Nanobody mutations against a nuclear transport factor 2 family protein

A histidine on one of the target's strands lies beside a loop carrying serine and threonine, with hydrophobic side chains and arginines nearby. This site belongs to a nuclear transport factor 2 family protein from a Betaproteobacteria bacterium, and the binder is a nanobody. All structures and binding outcomes here come from computation, and none has been measured.

Target sequence: MTGEATMNEVLLAERALYRAMIDKDFAALERILAPDLVYAHSTAVAETKQEYLAGVAAGLYDYESIVSHDVRVRVHAPVALIDGVCDMRVGAKEQPKDLIHLLFVLVWVNVDGAWRLEHRHAIRIKAE

Starting nanobody: QVKLEESGGGSVQAGGSLRLSCAASGHIDSDYAWGWFRQVPGKEREGVARISRSDGGTWYADSVRDRFTISQDNAKNTVYLQMNSLKLEDTAIYYCTLREVGEGPLLRGEIVWGQGTQVTVSS

This is the structural model for those sequences.
Amino acid sequence: MTGEATMNEVLLAERALYRAMIDKDFAALERILAPDLVYAHSTAVAETKQEYLAGVAAGLYDYESIVSHDVRVRVHAPVALIDGVCDMRVGAKEQPKDLIHLLFVLVWVNVDGAWRLEHRHAIRIKAE
Amino acid sequence: QVKLEESGGGSVQAGGSLRLSCAASGHIDSDYAWGWFRQVPGKEREGVARISRSDGGTWYADSVRDRFTISQDNAKNTVYLQMNSLKLEDTAIYYCTLREVGEGPLLRGEIVWGQGTQVTVSS
Repeated sequence: MTGEATMNEVLLAERALYRAMIDKDFAALERILAPDLVYAHSTAVAETKQEYLAGVAAGLYDYESIVSHDVRVRVHAPVALIDGVCDMRVGAKEQPKDLIHLLFVLVWVNVDGAWRLEHRHAIRIKAE
Repeated sequence: QVKLEESGGGSVQAGGSLRLSCAASGHIDSDYAWGWFRQVPGKEREGVARISRSDGGTWYADSVRDRFTISQDNAKNTVYLQMNSLKLEDTAIYYCTLREVGEGPLLRGEIVWGQGTQVTVSS
């Protein structure tokens, strides 16, 4: 498998993750998220997979849009890293949404040919 | 630590208007939201209005929708509540608030509260 093909696979996994988060596609989230996921929010709270999924189901993180840019992929098979800038419009269900600008890293691990998200970490980029 | 100071409270006849102001001392990042709560003695505090500092999105309680307007001046670290068509039921202590806004759980959910300002509406 070429390095370009592996990078494309990881970029597709990132897009699938964001689509599943926005659509609340729990079947896709179960497949994409690693069992031992650590999801560190820009609020300095880290959640397990189960805690994160419960939060999505409860409407604590109701995503309206998630757009990444200035993305870099680094492959150290079976691990891959994505880092960049993310513009995320989100808030609690039925509450105002906020546009949040993030520096982020995603750590992906390939398990039996499937990329799973092992770690997400984000911090805020200050607007002014 | 950020401190909040309300002003603009007072007495007014029903149908009148008041404008509350709240100034924050200290630095505020764009990742906070302003709010107004009110409390009638003997009752629980209730949310009145909220404005996101980052994009200006607003929320209002049904009881004040179309009568109250929340606005902000980020350069002055100040939030305002314009209260029009005041009713007897609007009599309360009004508190301004700040809370962290984020894409996940808030750390402790802590809200910074001002000292409160009395609004009295008479017939």

Numbering runs sequentially along each chain, without an antibody scheme. Every mutation is in the nanobody, and each variant is made from and compared with the working design, the best one so far.

1. Problem: What does Glu103Leu in CDR3 do? Solution: It is expected to hurt, so the working design stays. The glutamate hydrogen-bonds to target His41 and Ser42, forms a salt bridge with target Arg120, and packs against target Met88, Ile100 and Leu102. Leucine yields no reliable pose. It could suit the hydrophobic neighbors, but probably cannot make up for the missing carboxylate.

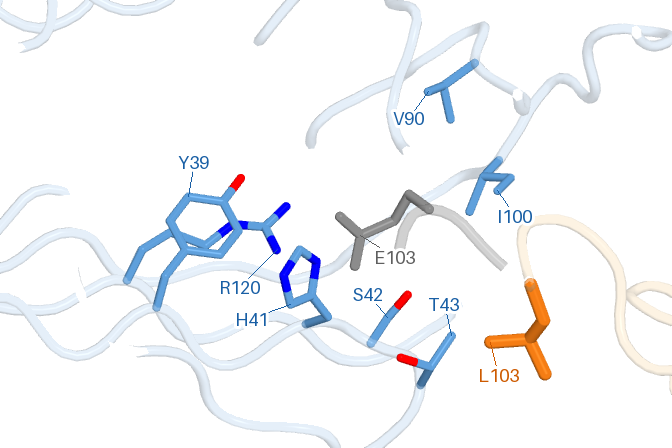
Glu103Leu is overlaid on the earlier pose near target His41, Ser42 and Arg120, with the old side chain gray, the new one orange and target residues blue. In every panel, a dashed line is a polar contact in that particular model; only those that persist from model to model count as bonds in the text.

2. Problem: How does Ser54Arg/Asp55Glu/Val101Leu/Arg108Glu, spanning CDR2 and CDR3, fare? Solution: It ranks better and becomes the working design. Residues 54 and 55 previously only grazed target Leu99. Now Arg54 packs against target His101, while the longer Glu55 rests on target Leu99 and forms a salt bridge with target Arg89. Leu101 keeps valine's packing on target Asp98 and its backbone hydrogen bond to target Arg124. Position 108 makes no lasting contact either way. Elsewhere, binder Arg99 pairs with target Asp98, and binder Glu103 reaches target Val90. Added reach in CDR2 may help, but no single mutation can be credited.

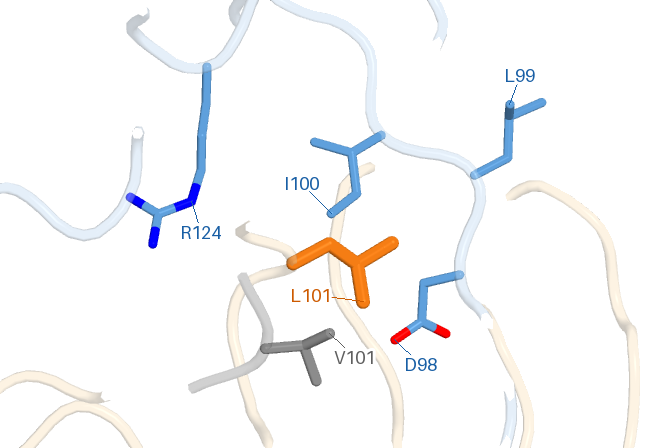
Val101Leu is shown with target Asp98, Leu99, Ile100 and Arg124.

3. Problem: What follows from Leu101Ala in CDR3? Solution: Computed binding goes down, and leucine stays. Leucine lies against target Asp98 while its backbone bonds to target Arg124; with alanine, the model finds no dependable placement. A methyl group may be too small to support the loop here.

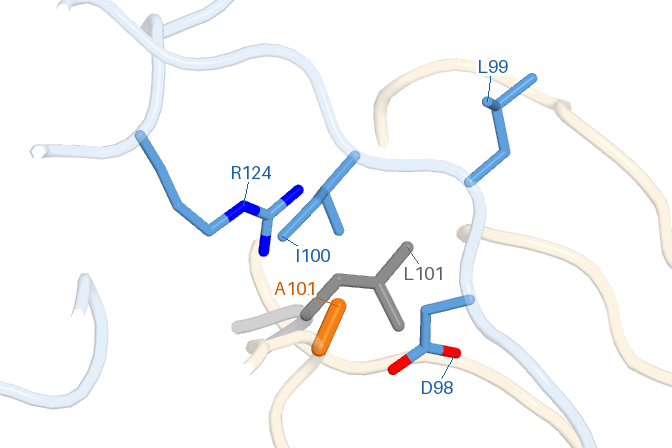
Leu101Ala is shown beside target Asp98, Ile100 and Arg124.

4. Problem: And Leu101Phe, at the same position? Solution: This variant ranks worse and is dropped. Phenylalanine keeps leucine's contacts and adds packing on target Ile100. Binder Asp31 gains a salt bridge to target Arg124 and binder Leu106 meets target Thr43, but the bridge from binder Arg99 to target Asp98 disappears, as does binder Glu55's packing on target Leu99. The contacts do not clearly explain the result, though alongside alanine it suggests a preference for a medium-sized side chain.

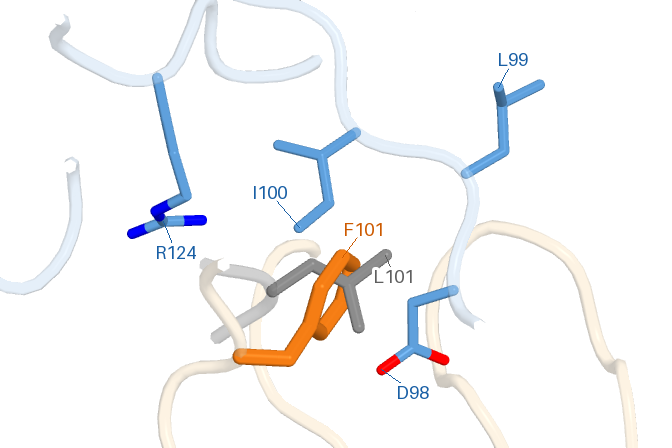
Leu101Phe is shown beside target Asp98, Ile100 and Arg124.

5. Problem: What is the effect of Gly102His in CDR3? Solution: It is predicted to be harmless but no real gain, so glycine remains. Glycine brushes target Ser42, Thr43, Ile100 and Arg124, and histidine makes similarly faint contact, with target Val90 in place of Ser42. Binder Glu103 loses some hydrogen bonding and its packing on target Val90. There seems to be room for a ring, but little for it to grip.

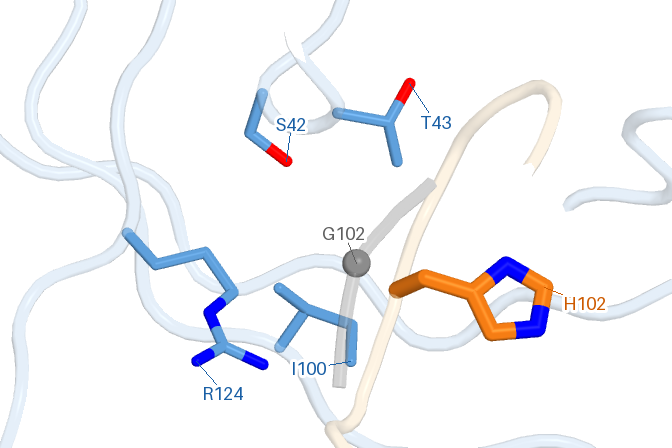
Gly102His is shown among target Ser42, Thr43, Ile100 and Arg124.

6. Problem: How does Pro105Val in CDR3 compare? Solution: The mutation is predicted to be harmful and is not kept. Proline nestles against target His41, Val45 and Tyr61, with a backbone hydrogen bond to target Thr43. The valine variant cannot be placed with confidence. Since both residues are small and nonpolar, proline's ring shape and backbone restraint are the likely difference.

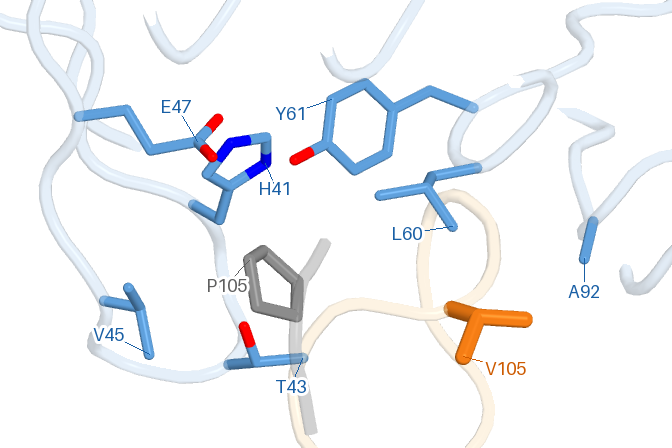
Pro105Val is overlaid on the earlier pose near target His41, Thr43, Val45 and Tyr61.

7. Problem: What happens with Ser30Gly/Leu101Phe/Gly102Gln/Leu107Ala, in CDR1 and CDR3? Solution: The variant ranks far worse and is discarded. Beforehand, Ser30 and Gly102 touch the target only lightly, Leu101 packs on target Asp98, and Leu107 leans on target Val45. Afterward there is no trustworthy pose. Leu101Phe is unfavorable alone, and trimming Leu107 may remove hydrophobic contact, but the blame cannot be apportioned.

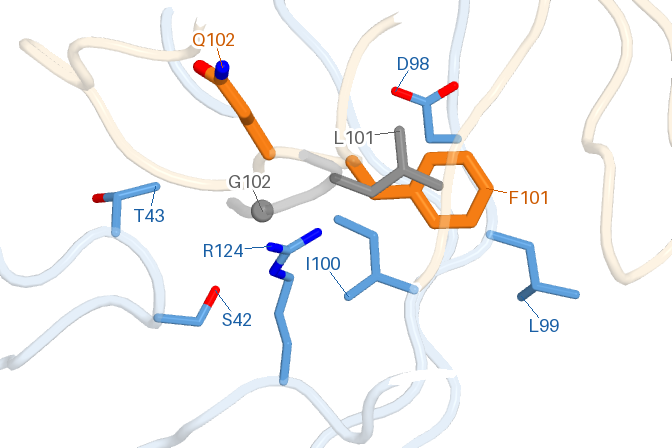
Leu101Phe and Gly102Gln are shown with target Ser42, Thr43, Asp98 and Arg124.

8. Problem: What does Glu103His in CDR3 bring? Solution: Computed binding goes down sharply, so glutamate stays. Its links to target His41, Ser42 and Arg120 give way to an uncertain pose. Histidine can hydrogen-bond, but it is bulky and lacks the negative charge that presumably suits the target's arginine.

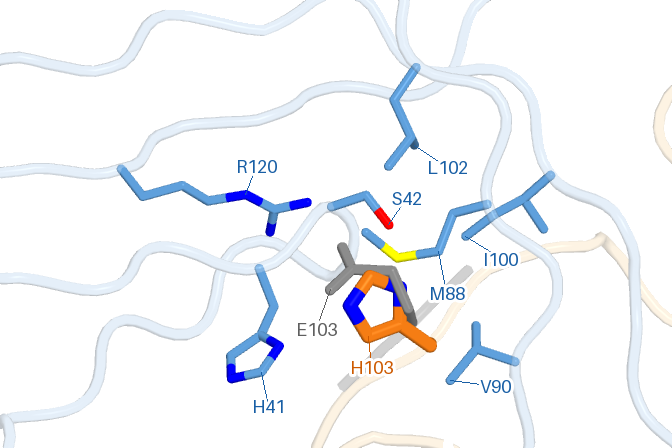
Glu103His is shown near target His41, Ser42, Met88 and Arg120.

9. Problem: How does Arg50Thr in CDR2 turn out? Solution: It is expected to hurt, and arginine is retained. Threonine still packs on target Pro96 but gives up the salt bridge to target Asp98. Binder Asp31 gains a bridge to target Arg124 and binder Trp59 reaches target Gln95, yet these apparently do not replace the lost charge pair.

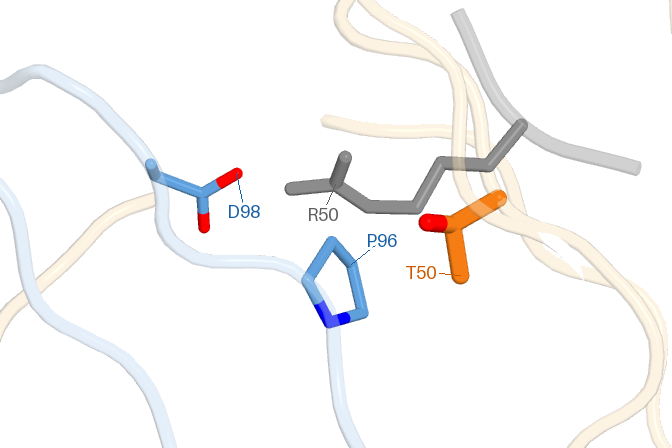
Arg50Thr is shown with target Pro96 and Asp98.

10. Problem: What comes of Asp29Tyr/Ser30Gly/Arg99Phe/Leu101Val, in CDR1 and CDR3? Solution: It ranks worse, leaving the working design unchanged. Asp29 and Ser30 only skim the target around Ala127, whereas Arg99 pairs with target Asp98 and Leu101 packs against it. The variant has no convincing pose. Losing charge and bulk beside that aspartate could contribute, though the mutations are not separated.

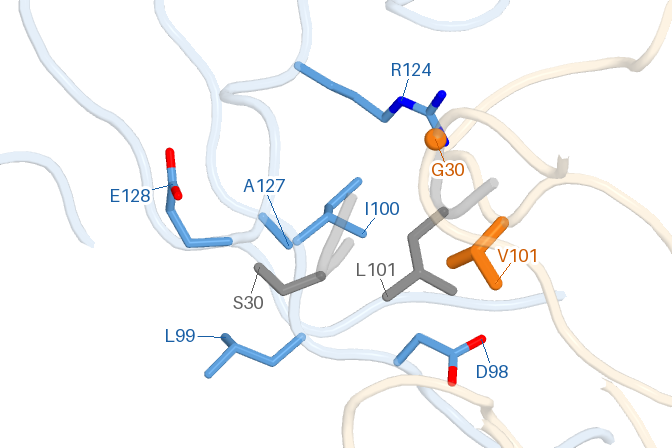
Leu101Val and Ser30Gly are shown with target Asp98, Arg124, Ala127 and Glu128.

11. Problem: What does Glu103Asp in CDR3 do? Solution: Computed binding goes up, and this becomes the working design. Aspartate keeps the salt bridge to target Arg120, hydrogen bonds to target His41 and Ser42, and packing on target Met88 and Leu102. Contact with target Val90 lapses, as do binder Glu55's packing on target Leu99 and binder Arg99's bridge to target Asp98. Unlike leucine and histidine, aspartate preserves the charge, and its shorter chain may hold the carboxylate with less strain.

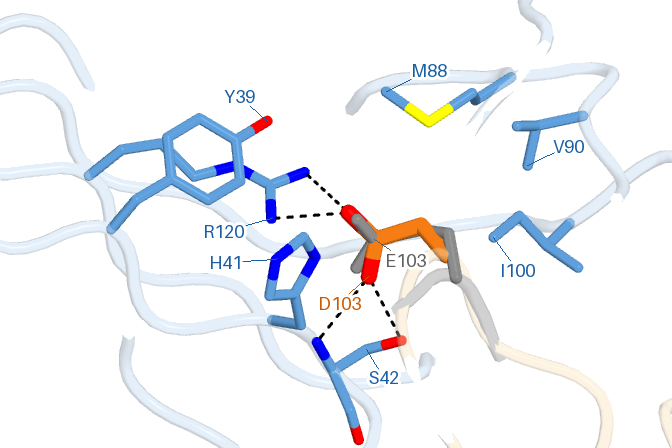
Glu103Asp is shown among target His41, Ser42, Met88 and Arg120.

12. Problem: What about Arg50Pro in CDR2? Solution: This mutation is predicted to be harmful, so arginine stays. Proline packs on target Pro96 but cannot form arginine's salt bridge to target Asp98, although binder Arg99 regains its own. As with threonine, the result suggests that this aspartate is best met by a positive charge from position 50.

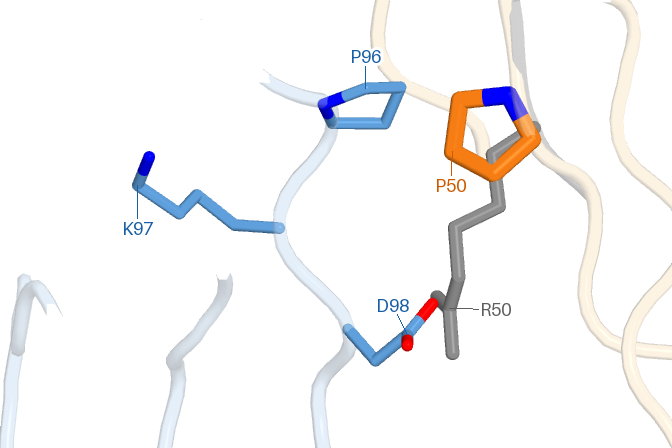
Arg50Pro is shown near target Pro96, Lys97 and Asp98, with the old binder overlaid on the new pose.

13. Problem: How does Leu106Ile in CDR3 fare? Solution: It is expected to help and joins the working design. Leucine has no persistent target contact, and isoleucine only just reaches target Thr43. So faint a contact explains little; branching nearer the backbone may steady the loop.

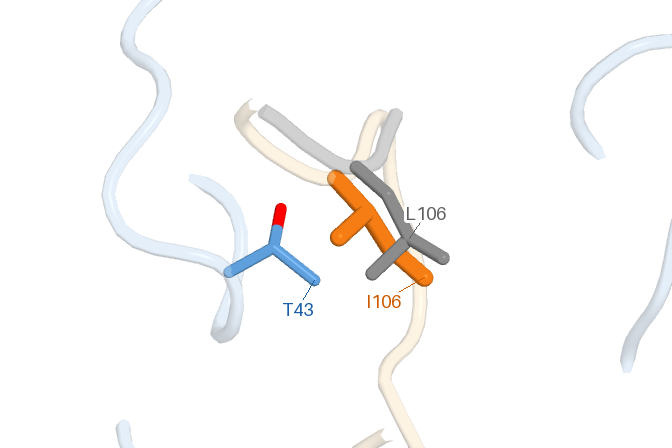
Leu106Ile is shown beside target Thr43.

14. Problem: What results from Ser52Asn in CDR2? Solution: The variant ranks better and takes over as the working design. Serine hardly reaches target Asp98, whereas asparagine hydrogen-bonds to it. The longer side chain probably brings a donor within range of the carboxylate.

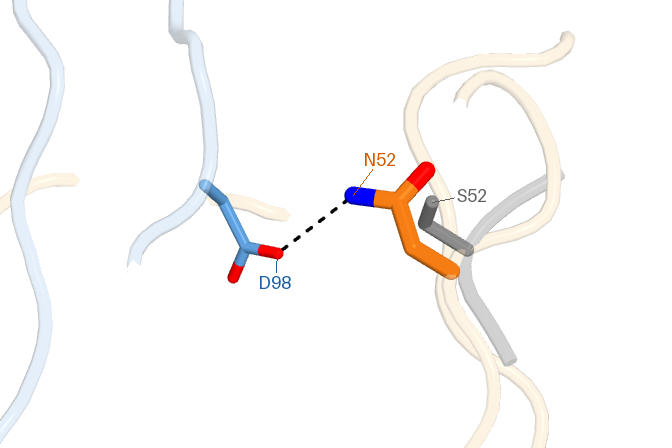
Ser52Asn is shown beside target Asp98.

15. Problem: What does Ser30Phe/Glu55Trp/Glu100Trp/Asp103Gln, across all the CDRs, do? Solution: Computed binding goes down steeply, and the variant is set aside. Ser30 only grazes target Ala127, but Glu55, Glu100 and Asp103 form salt bridges with target Arg89, Arg124 and Arg120, respectively. Their neutral replacements cannot do so, and no reliable pose emerges. Lost charge pairing is a plausible cause, as is added aromatic bulk, with no mutation singled out.

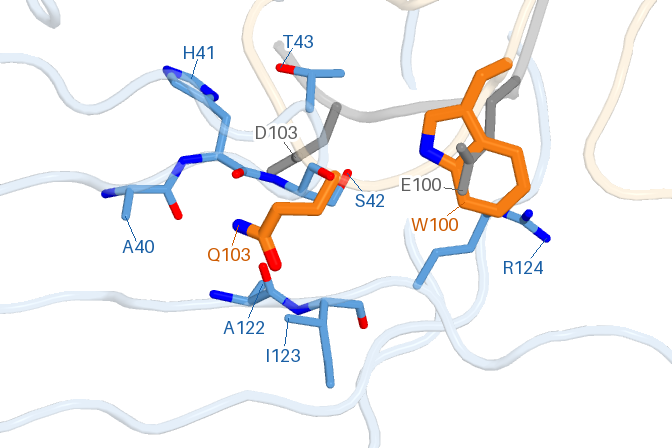
Asp103Gln and Glu100Trp are overlaid on the earlier pose near target His41, Ser42, Thr43 and Arg124.

The best design overall is variant 14, carrying Ser52Asn/Ser54Arg/Asp55Glu/Val101Leu/Glu103Asp/Leu106Ile/Arg108Glu. It ranks far better than the start, and its interface is predicted with confidence.

Final nanobody: QVKLEESGGGSVQAGGSLRLSCAASGHIDSDYAWGWFRQVPGKEREGVARINRREGGTWYADSVRDRFTISQDNAKNTVYLQMNSLKLEDTAIYYCTLRELGDGPILEGEIVWGQGTQVTVSS

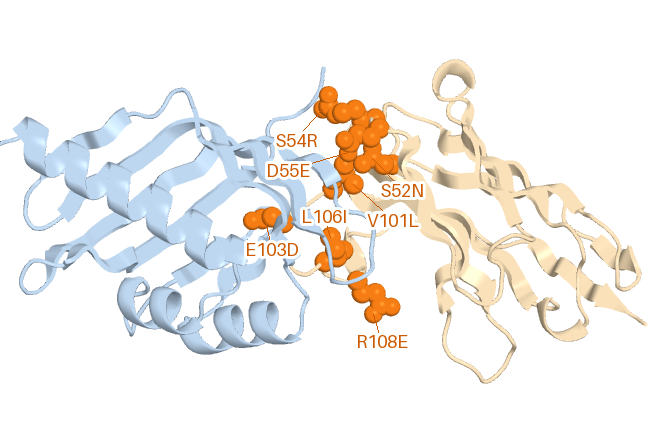
The whole final complex shows the target in pale blue and the binder in pale orange, with side chains that differ from the start as orange spheres.

For this target, the predictions favor a short acidic residue at binder position 103, meeting target His41, Ser42 and Arg120. They favor proline at 105 against target His41, Val45 and Tyr61, and isoleucine at 106 beside target Thr43. Around target Asp98, they prefer arginine at 50, asparagine at 52 and leucine at 101.

The final model also pairs binder Glu55 with target Arg89, and binder Asp29, Asp31 and Glu100 with target Arg124, while binder Trp59 covers target Gln95 and Pro96 and binder Leu107 rests on target Val45. These positions are not tested individually. The predictions argue against removing the charge at 50 or 103, putting valine at 105, or placing alanine or phenylalanine at 101.